# Binding a strand surface on a PaaI family thioesterase

The site on this Roseobacteraceae PaaI family thioesterase is made mostly of strands and a connecting loop, where hydrophobic side chains lie among arginines, threonines and backbone polar groups. A binder has to cover the greasy parts while replacing the hydrogen bonds that the polar parts would otherwise make with water.

Target sequence: MSARETPMGEGFAPGPFQRLIGLEAPVIADGRATIRLVLGPDHMNRQDRPHGGLICTLLDCAMGEAVSHREGLPPYRSLTLNMSTSFLAAATGASITAEGWRTGGGRTTVFAEAVVRDEDGTVLATAQGTFRVKEP

Starting design, a 66-residue minibinder: DDDDDADSELLLRHLSSADREAILRILRRYAEEYGTEDVSGMSDAELVNYALDLAFDHKGNYPFAN

Predicted complex (target, then binder):
């Protein structure tokens, strides 16, 4: 893992699992973390659709990047405490994109939400999660 | 401290009853196994704070994601 590929540092990205899956480097702007994945055959379930667990991983990583990011500072360390996901549609494009953002909380308990979309903007899944954060 | 307790109470209120019960059960077991303090007298918020600090210090096999 390269510690310098993005401004997020070592907390969430790019971990071994993110590299195994092939998640693109997160982009953080305006309090939102965006993560893209180009879909390949190893991402599919038995029905030739992106595996539900893969979708959950994208949602979790996007929320985690959003809650960990600090402008000009090393990211917070974070733990996912709870996550709920709704699966709404199947992917039809060649790539999918997760976007995560903070929705509330306090200094150490942070709430976040995320969405995964197809290339045409169709919402494929949504999530909400609760995180504990700590300074590195 | 009082701010950390308030944040942990916020967490617990935010969760469904089932998720809150599950998280507290997991955290108590974890703290009893890997911690050094007697947790039997802790409030739920104190337990959450103590157990999650242990997890950040990489005490044992904590199951939380991310």
């Amino acid at each position: 893992m390269s510690a310098r590929e993005t401004p997020m540092g070592e907390g969430f990205a790019p971990g071994p699992f993110q590299r195994l899956i092939g998640l693109e480097a997160p982009v953080i702007a305006d309090g939102r973390a965006t993560i893209r994945l180009v879909l390949g055959p190893d991402h599919m379930n038995r029905q030739d659709r992106p595996h539900g667990g893969l979708i959950c991983t994208l949602l979790d990583c996007a929320m985690g990047e959003a809650v960990s990011h600090r402008e000009g500072l090393p990211p917070y360390r974070s733990l996912t405490l709870n996550m709920s996901t709704s699966f709404l549609a199947a992917a039809t494009g060649a790539s999918i994109t997760a976007e995560g953002w903070r929705t509330g909380g306090g200094r150490t308990t942070v709430f976040a939400e995320a969405v995964v979309r197809d290339e045409d903007g169709t919402v494929l899944a949504t999530a909400q999660g609760t995180f504990r954060v700590k300074e590195p | 401290d009082d701010d950390d307790d308030a944040d942990s109470e916020l967490l617990l209120r935010h969760l469904s009853s089932a998720d809150r019960e599950a998280i507290l059960r997991i955290l108590r077991r974890y703290a009893e196994e890997y911690g050094t303090e007697d947790v039997s007298g802790m409030s739920d918020a104190e337990l959450v704070n103590y157990a999650l600090d242990l997890a950040f210090d990489h005490k044992g096999n904590y199951p939380f994601a991310n």

All structures and binding changes described here are a computational model's predictions, and none has been observed experimentally.

The binder's first helix lies against the target's G105–T109 stretch and F111, its third helix reaches L81 and R132–K134, and its tail runs past S78 and T80. Each candidate is made from the reference, the best design so far, and compared with it. Changes are always in the binder, and residues numbered above 66 always belong to the target.

## The first and third helices

Candidate 1 combines V48E, N49H, F56I and N66K. In the reference, V48 grazes R132, N49 hydrogen-bonds to it, F56 lies against R77–L79 and R132–K134, and N66 hydrogen-bonds to S78 and T80. The set is computed to be strongly unfavorable, with no reliable pose. Isoleucine may be unable to cover both strands as the ring does, though any of the changes could contribute.

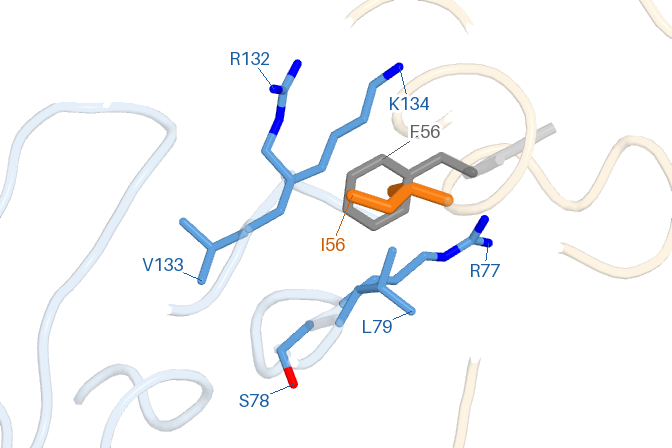
F56I beside target R77–L79 and R132–K134, with the old side chain gray, the new one orange and the target's residues blue. Throughout, dashed lines are the polar contacts of just the one model drawn; only those that persist from model to model count as bonds in the text.

Candidate 2 makes D1Y, D7E and L52H. D1 brushes R107, D7 hydrogen-bonds along R107–T109, and L52 rests on L81 and R132. The computed effect is unfavorable, and the binder's placement is uncertain. A longer acid could overshoot the loop's backbone, and histidine brings polarity to a hydrophobic contact.

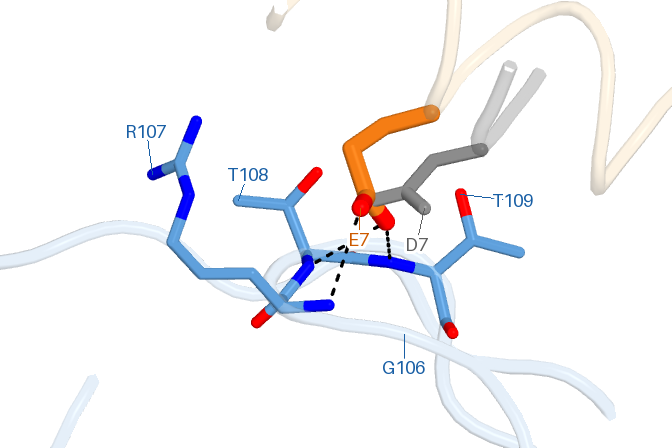
D7E at target G106–T109.

Candidate 3 carries L10F, L11T, D19F and V48D. L10 meets G105 and F111, L11 sits on L81, T109 and T130, D19 hydrogen-bonds to N82, and V48 skims R132. Together these are computed to be highly unfavorable. No dependable complex emerges, but threonine would plausibly leave L11's patch underfilled, and phenylalanine cannot replace D19's hydrogen bond.

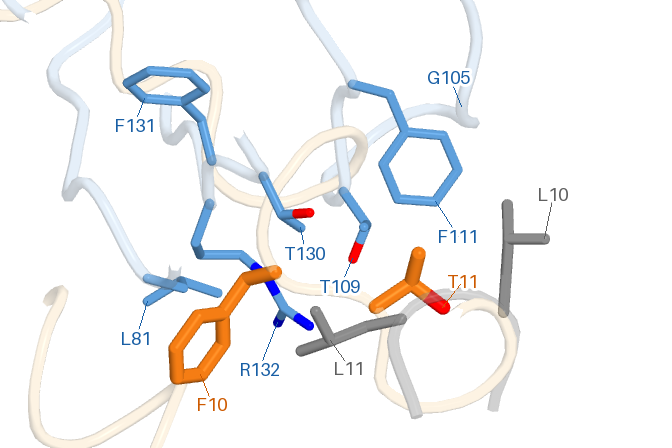
L11T and L10F, laid onto the earlier pose, near target L81, G105, T109, F111 and T130.

Candidate 4 joins F56L to D57E and Y62F. F56 spans two target strands, while D57 only brushes R77 and K134, and Y62 grazes L79. The prediction is unfavorable, without a trustworthy pose. Leucine keeps the hydrophobic character of position 56 but not its flat face, which may matter against long basic side chains.

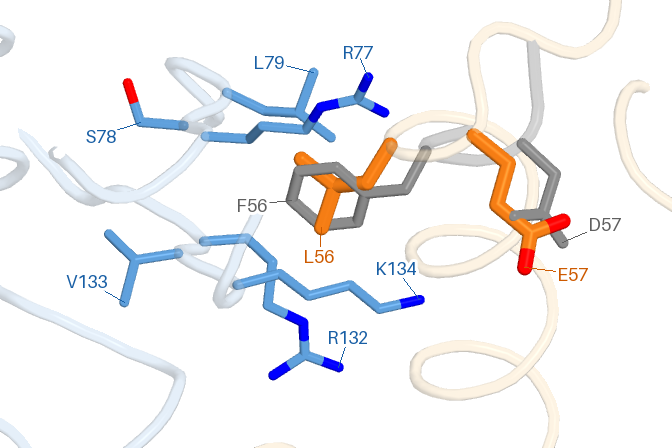
F56L and D57E near target R77–L79 and R132–K134.

## The tail and the helix contacts around it

Candidate 5 brings D7E, L11K, F64Y and N66F. D7 holds the target loop, L11 and F64 both touch L81, and N66 bonds to S78 and T80. This combination is computed to be very unfavorable and cannot be placed with confidence. Likely costs include a charge on a hydrophobic patch and the loss of the tail's side-chain hydrogen bonds.

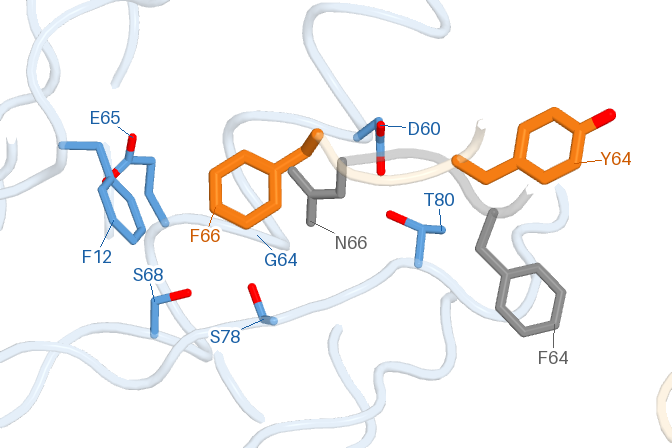
N66F and F64Y near target F12, D60, S78 and T80.

In candidate 6 the changes are L10Y, L15M, D53T and F64L. L10 contacts G105 and F111, L15 leans on N82, D53 lies at the edge of K134, and F64 covers L81. The result is computed to be unfavorable. With the pose unresolved, crowding by tyrosine beside G105 is only one possibility.

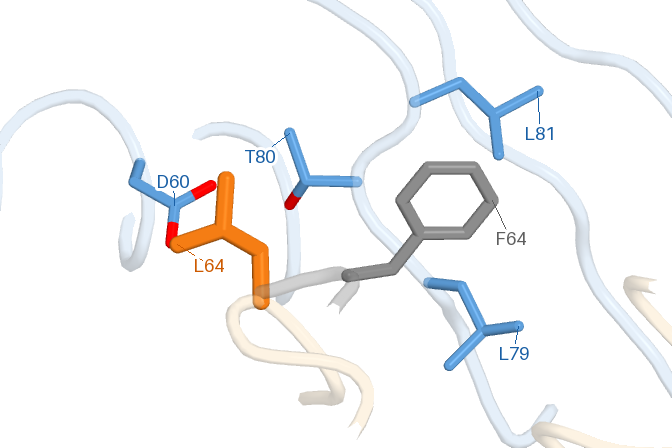
F64L near target D60 and L79–L81.

Candidate 7 introduces S8N, F64P and N66Q, where S8 hydrogen-bonds to R132, F64 touches L81, and N66 bonds to S78 and T80. It too is computed to be unfavorable, and its binding mode is unclear. Proline restricts the backbone and has no amide hydrogen to donate, which could hinder the tail's pairing with the target strand.

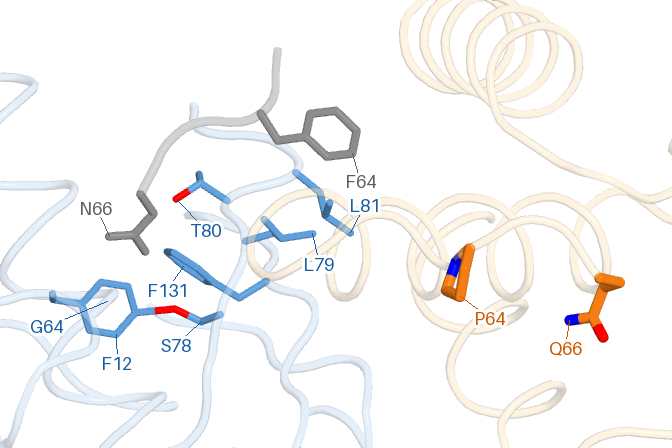
N66Q and F64P, laid onto the earlier pose, near target S78–L81.

Candidate 8 makes D7L, L52F and F56Y. D7 is the loop's polar partner, L52 lies over L81 and R132, and F56 sits next to it between the strands. The model finds this strongly unfavorable and gives no firm pose. Leucine cannot make aspartate's side-chain hydrogen bonds, and the two larger residues may crowd each other.

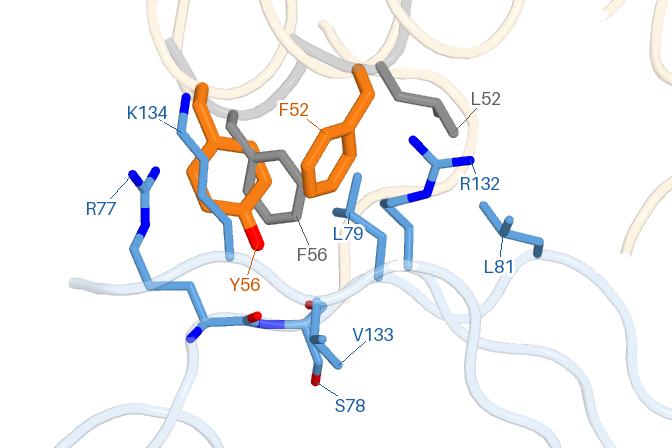
F56Y and L52F, laid onto the earlier pose, against target R77–L79, L81 and R132–K134.

Candidate 9 combines D4N, H14M, D19T and N66W. D4 forms a salt bridge with R107, H14 rests against F111, D19 bonds to N82, and N66 to S78 and T80. An unfavorable effect is computed, again with uncertain geometry. Neutralizing D4 removes a charge pair, and tryptophan is a poor mimic of a small amide, so either could contribute.

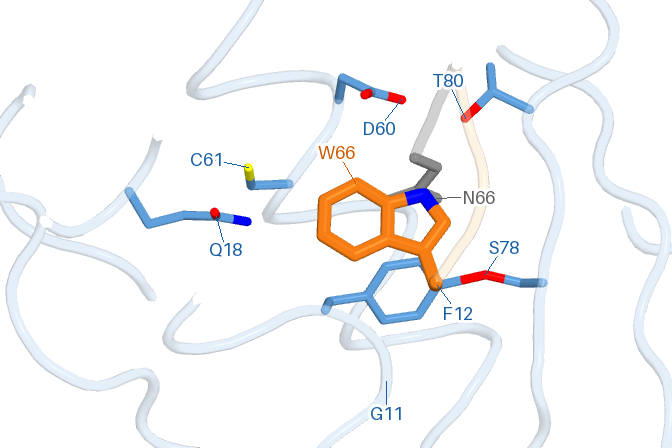
N66W, laid onto the earlier pose, near target F12, D60, S78 and T80.

## The third helix and the turn beyond it

Candidate 10 carries N49T, D57E and Y62F. N49 hydrogen-bonds to R132, D57 brushes R77 and K134, and Y62 just reaches L79. The set is computed to be favorable and becomes the reference. T49 only grazes R132 and E57 has no lasting contact, but F62 now packs against L79, perhaps more easily without a hydroxyl to bury. Candidate 4 shares D57E and Y62F, which casts suspicion on its F56L, although N49T also separates the two.

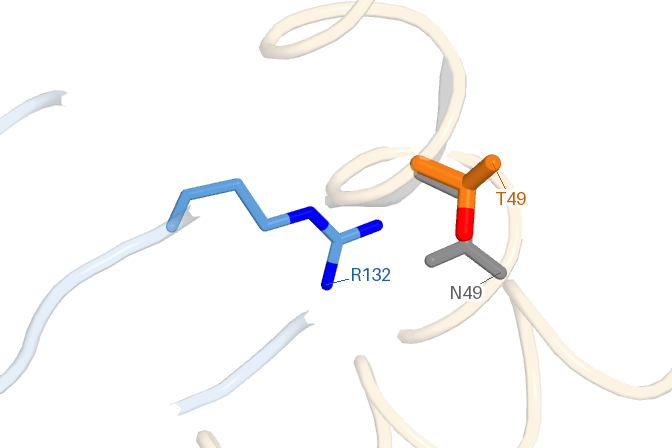
N49T beside target R132.

Candidate 11 makes D7E, L11Y, F56Y and H58G. D7 bonds to the loop, L11 covers L81, T109 and T130, F56 bridges the strands, and H58 has no regular target partner. The computed outcome is unfavorable, with no well-defined complex. Three interface residues grow at once, so a poorer fit is plausible.

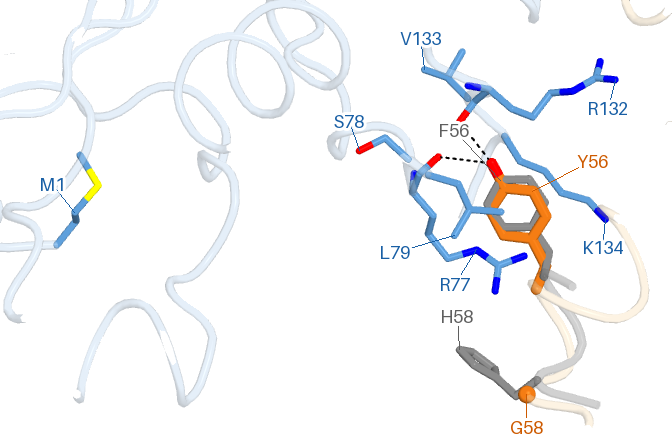
F56Y and H58G near target R77–L79 and R132–K134.

Candidate 12 brings I26M, D53E, K59P and F64G. Neither I26 nor K59 holds a target contact, D53 forms a salt bridge with K134 in this reference, and F64 lies on L81. These changes are computed to be favorable and are carried forward. E53 keeps the salt bridge, P59 brushes R77, and M26 stays clear of the target. Both G64 and L11 lack their earlier position's packing on L81, but G64 and N66 gain backbone-to-backbone hydrogen bonds with T80 and S78, respectively. Glycine may let the tail settle along the strand, although no candidate tests it alone.

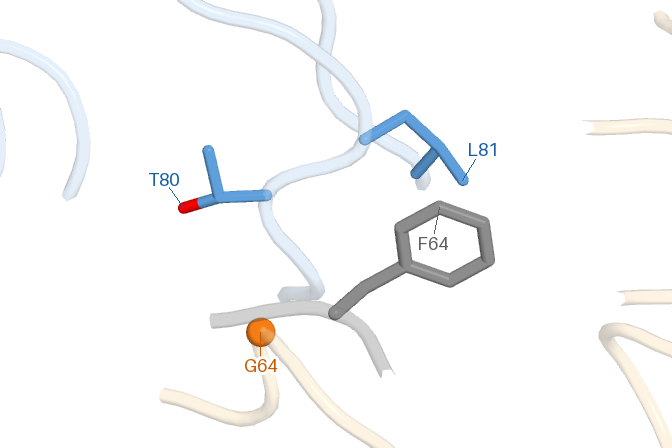
F64G beside target T80 and L81.

## The binder's body and its contacts at L79 and L81

Candidate 13 makes E9D, I23L and S43T, of which only I23 has a steady target contact, with L81. The computed effect is about neutral, so the reference stands. L23 leaves L81 while L11 and F62 pick it up, possibly an even trade. D9 and T43 form no lasting contacts.

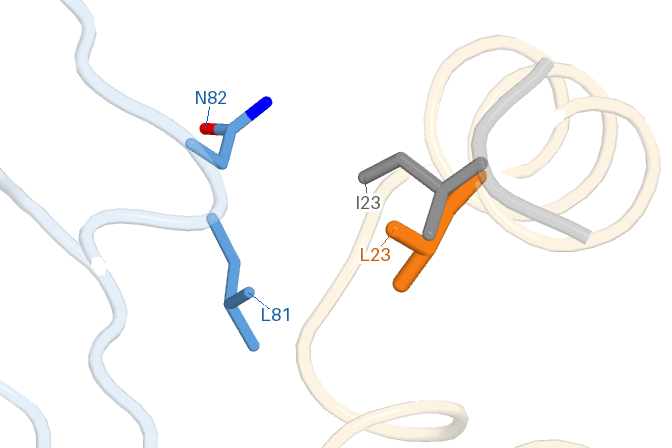
I23L near target L81 and N82.

Candidate 14 combines L10W, F56N, P59D and F62W. L10 touches G105 and F111, F56 spans the strands, P59 skims R77, and F62 rests on L79. The prediction is strongly unfavorable, and no credible pose results. Asparagine gives up the broad ring at position 56, while the tryptophans may need more room than is available.

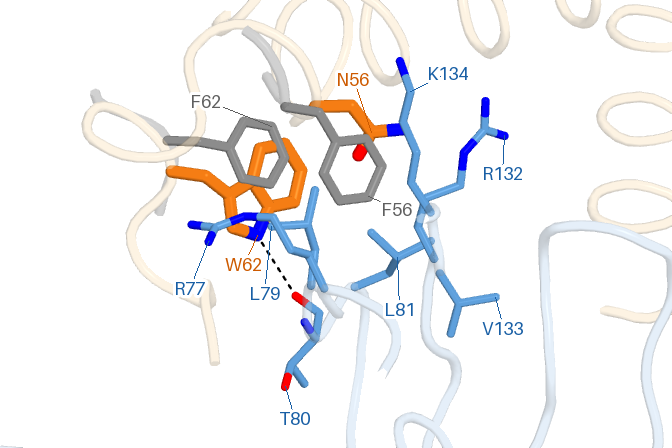
F56N and F62W near target R77, L79–L81 and R132–K134.

Candidate 15 pairs I23L with D1S and Y30F. I23 touches L81, whereas D1 and Y30 have no steady partner on the target. This set is computed to be favorable and becomes the reference. As in candidate 13, L11 and F62 take over L81 from position 23, and the other new residues make no stable target contacts. The same rearrangement accompanies a neutral result there, so the contacts do not explain the gain.

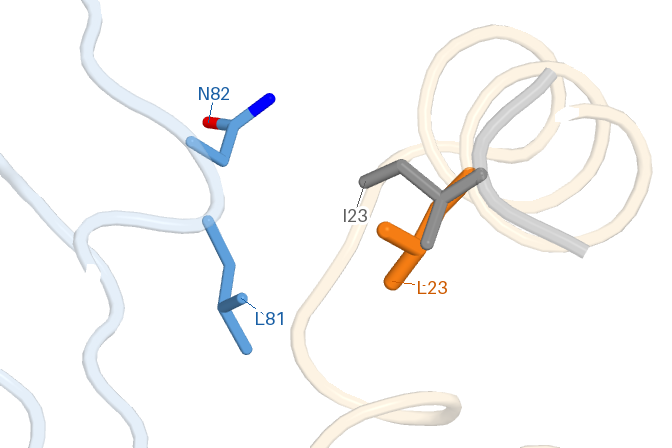
I23L with target L81 and N82.

Candidate 16 makes S17P, Y34F, S43T and V48A, all at positions without a persistent target contact. The changes are computed to be favorable, and the reference takes them on. None of the new residues engages the target either. An effect on the binder's own fold is possible, such as proline steadying the start of the second helix, but the interface offers no explanation.

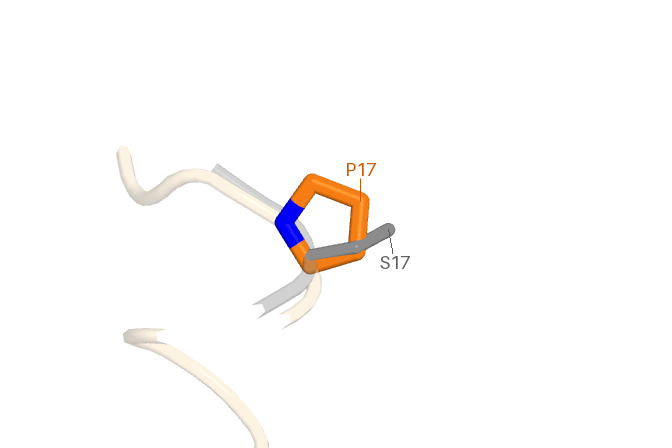
S17P, with no target residue close enough to be drawn.

## The polar rim and its neighbors

Candidate 17 carries D4W, L15Q, G64Q and N66S. D4 pairs with R107, L15 leans on N82, G64 bonds to the T80 backbone, and N66 bonds to S78 and T80. The combination is computed to be highly unfavorable. W4 packs on R107 without the salt bridge, and Q15 hydrogen-bonds to N82. Q64 merely grazes L79, and S66 keeps only a bond to T80. Losing both the charge pair and this backbone pairing probably outweighs the new contacts.

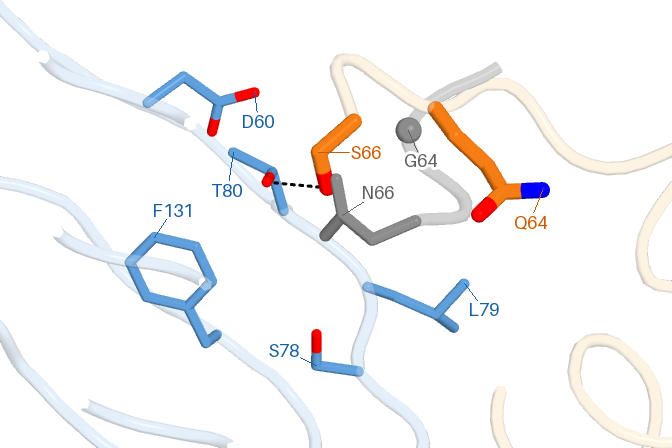
N66S and G64Q near target D60 and S78–T80.

Candidate 18 makes L10V, T49V, E53I and F62Y. L10 meets G105 and F111, T49 brushes R132, E53 pairs with K134, and F62 covers L79 and L81. A strongly unfavorable effect is computed, with the placement in doubt. Valine shortens the reach of position 10, isoleucine cannot form a salt bridge, and tyrosine returns a hydroxyl to a leucine patch. Each could take a share.

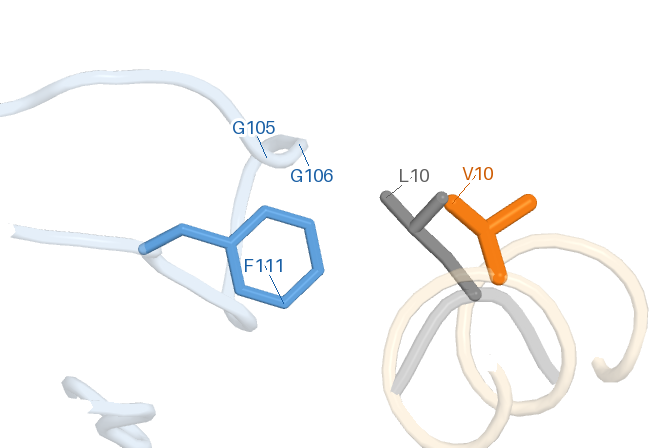
L10V, laid onto the earlier pose, near target G105, G106 and F111.

Candidate 19 introduces S8D, T49D and N66Q. S8 hydrogen-bonds to R132, T49 skims it, and N66 bonds to S78 and T80. The set is computed to be very unfavorable. D8 gains a salt bridge with R132, while D49 has no stable contact. Q66 keeps the S78 backbone pairing and the T80 bond, but trades the other S78 hydrogen bond for one to target D60. L11 also loses T130. The added acids may be costly to shield from water, or may shift the first helix; a new salt bridge does not ensure better predicted binding.

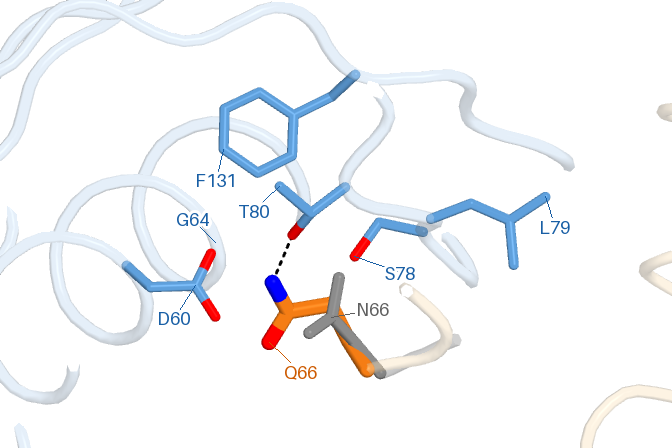
N66Q near target D60, S78 and T80.

## What the site asks of a binder

The best design is candidate 16, which also carries the changes of candidates 10, 12 and 15. It is computed to be far more favorable than the start, and its interface is predicted with confidence.

Its sequence: SDDDDADSELLLRHLSPADREALLRMLRRFAEEFGTEDVSGMTDAELATYALELAFEHPGNFPGAN

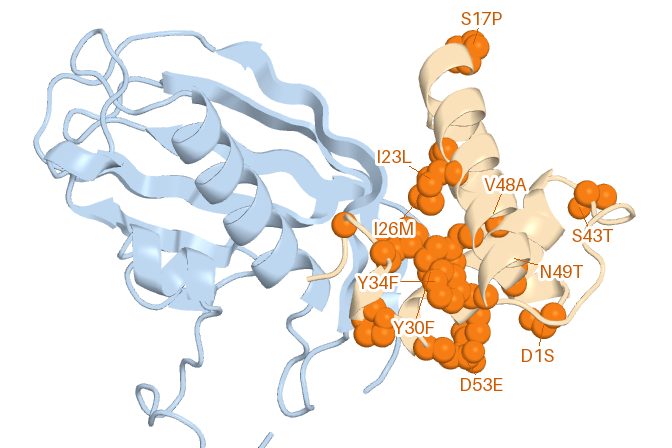
The whole final complex, with the target pale blue, the binder pale orange and the side chains that differ from the start as orange spheres.

Every candidate carries several changes, so the preferences at single positions are inferences. The predictions favor a hydrophobic center of closely fitted side chains: leucine at binder positions 10, 11 and 52, phenylalanine at 56 between R77–L79 and R132–K134, and phenylalanine at 62 over L79 and L81. H14 and L15 extend the cover to F111 and N82.

Around that center, they favor a short aspartate at 7 for the R107–T109 backbone, acids at 4 and 53 for R107 and K134, serine at 8 for R132, and aspartate at 19 for N82. In the tail, glycine at 64 and asparagine at 66 allow pairing with T80 and S78.

The predictions argue against resizing or adding polarity to the central hydrophobic residues, lengthening D7, replacing N66, or adding acids around R132. Every candidate that alters position 7, 10, 11, 56 or 66 is computed to be unfavorable. The favorable ones leave these alone and adjust the interface's margins, the tail and the binder's own body.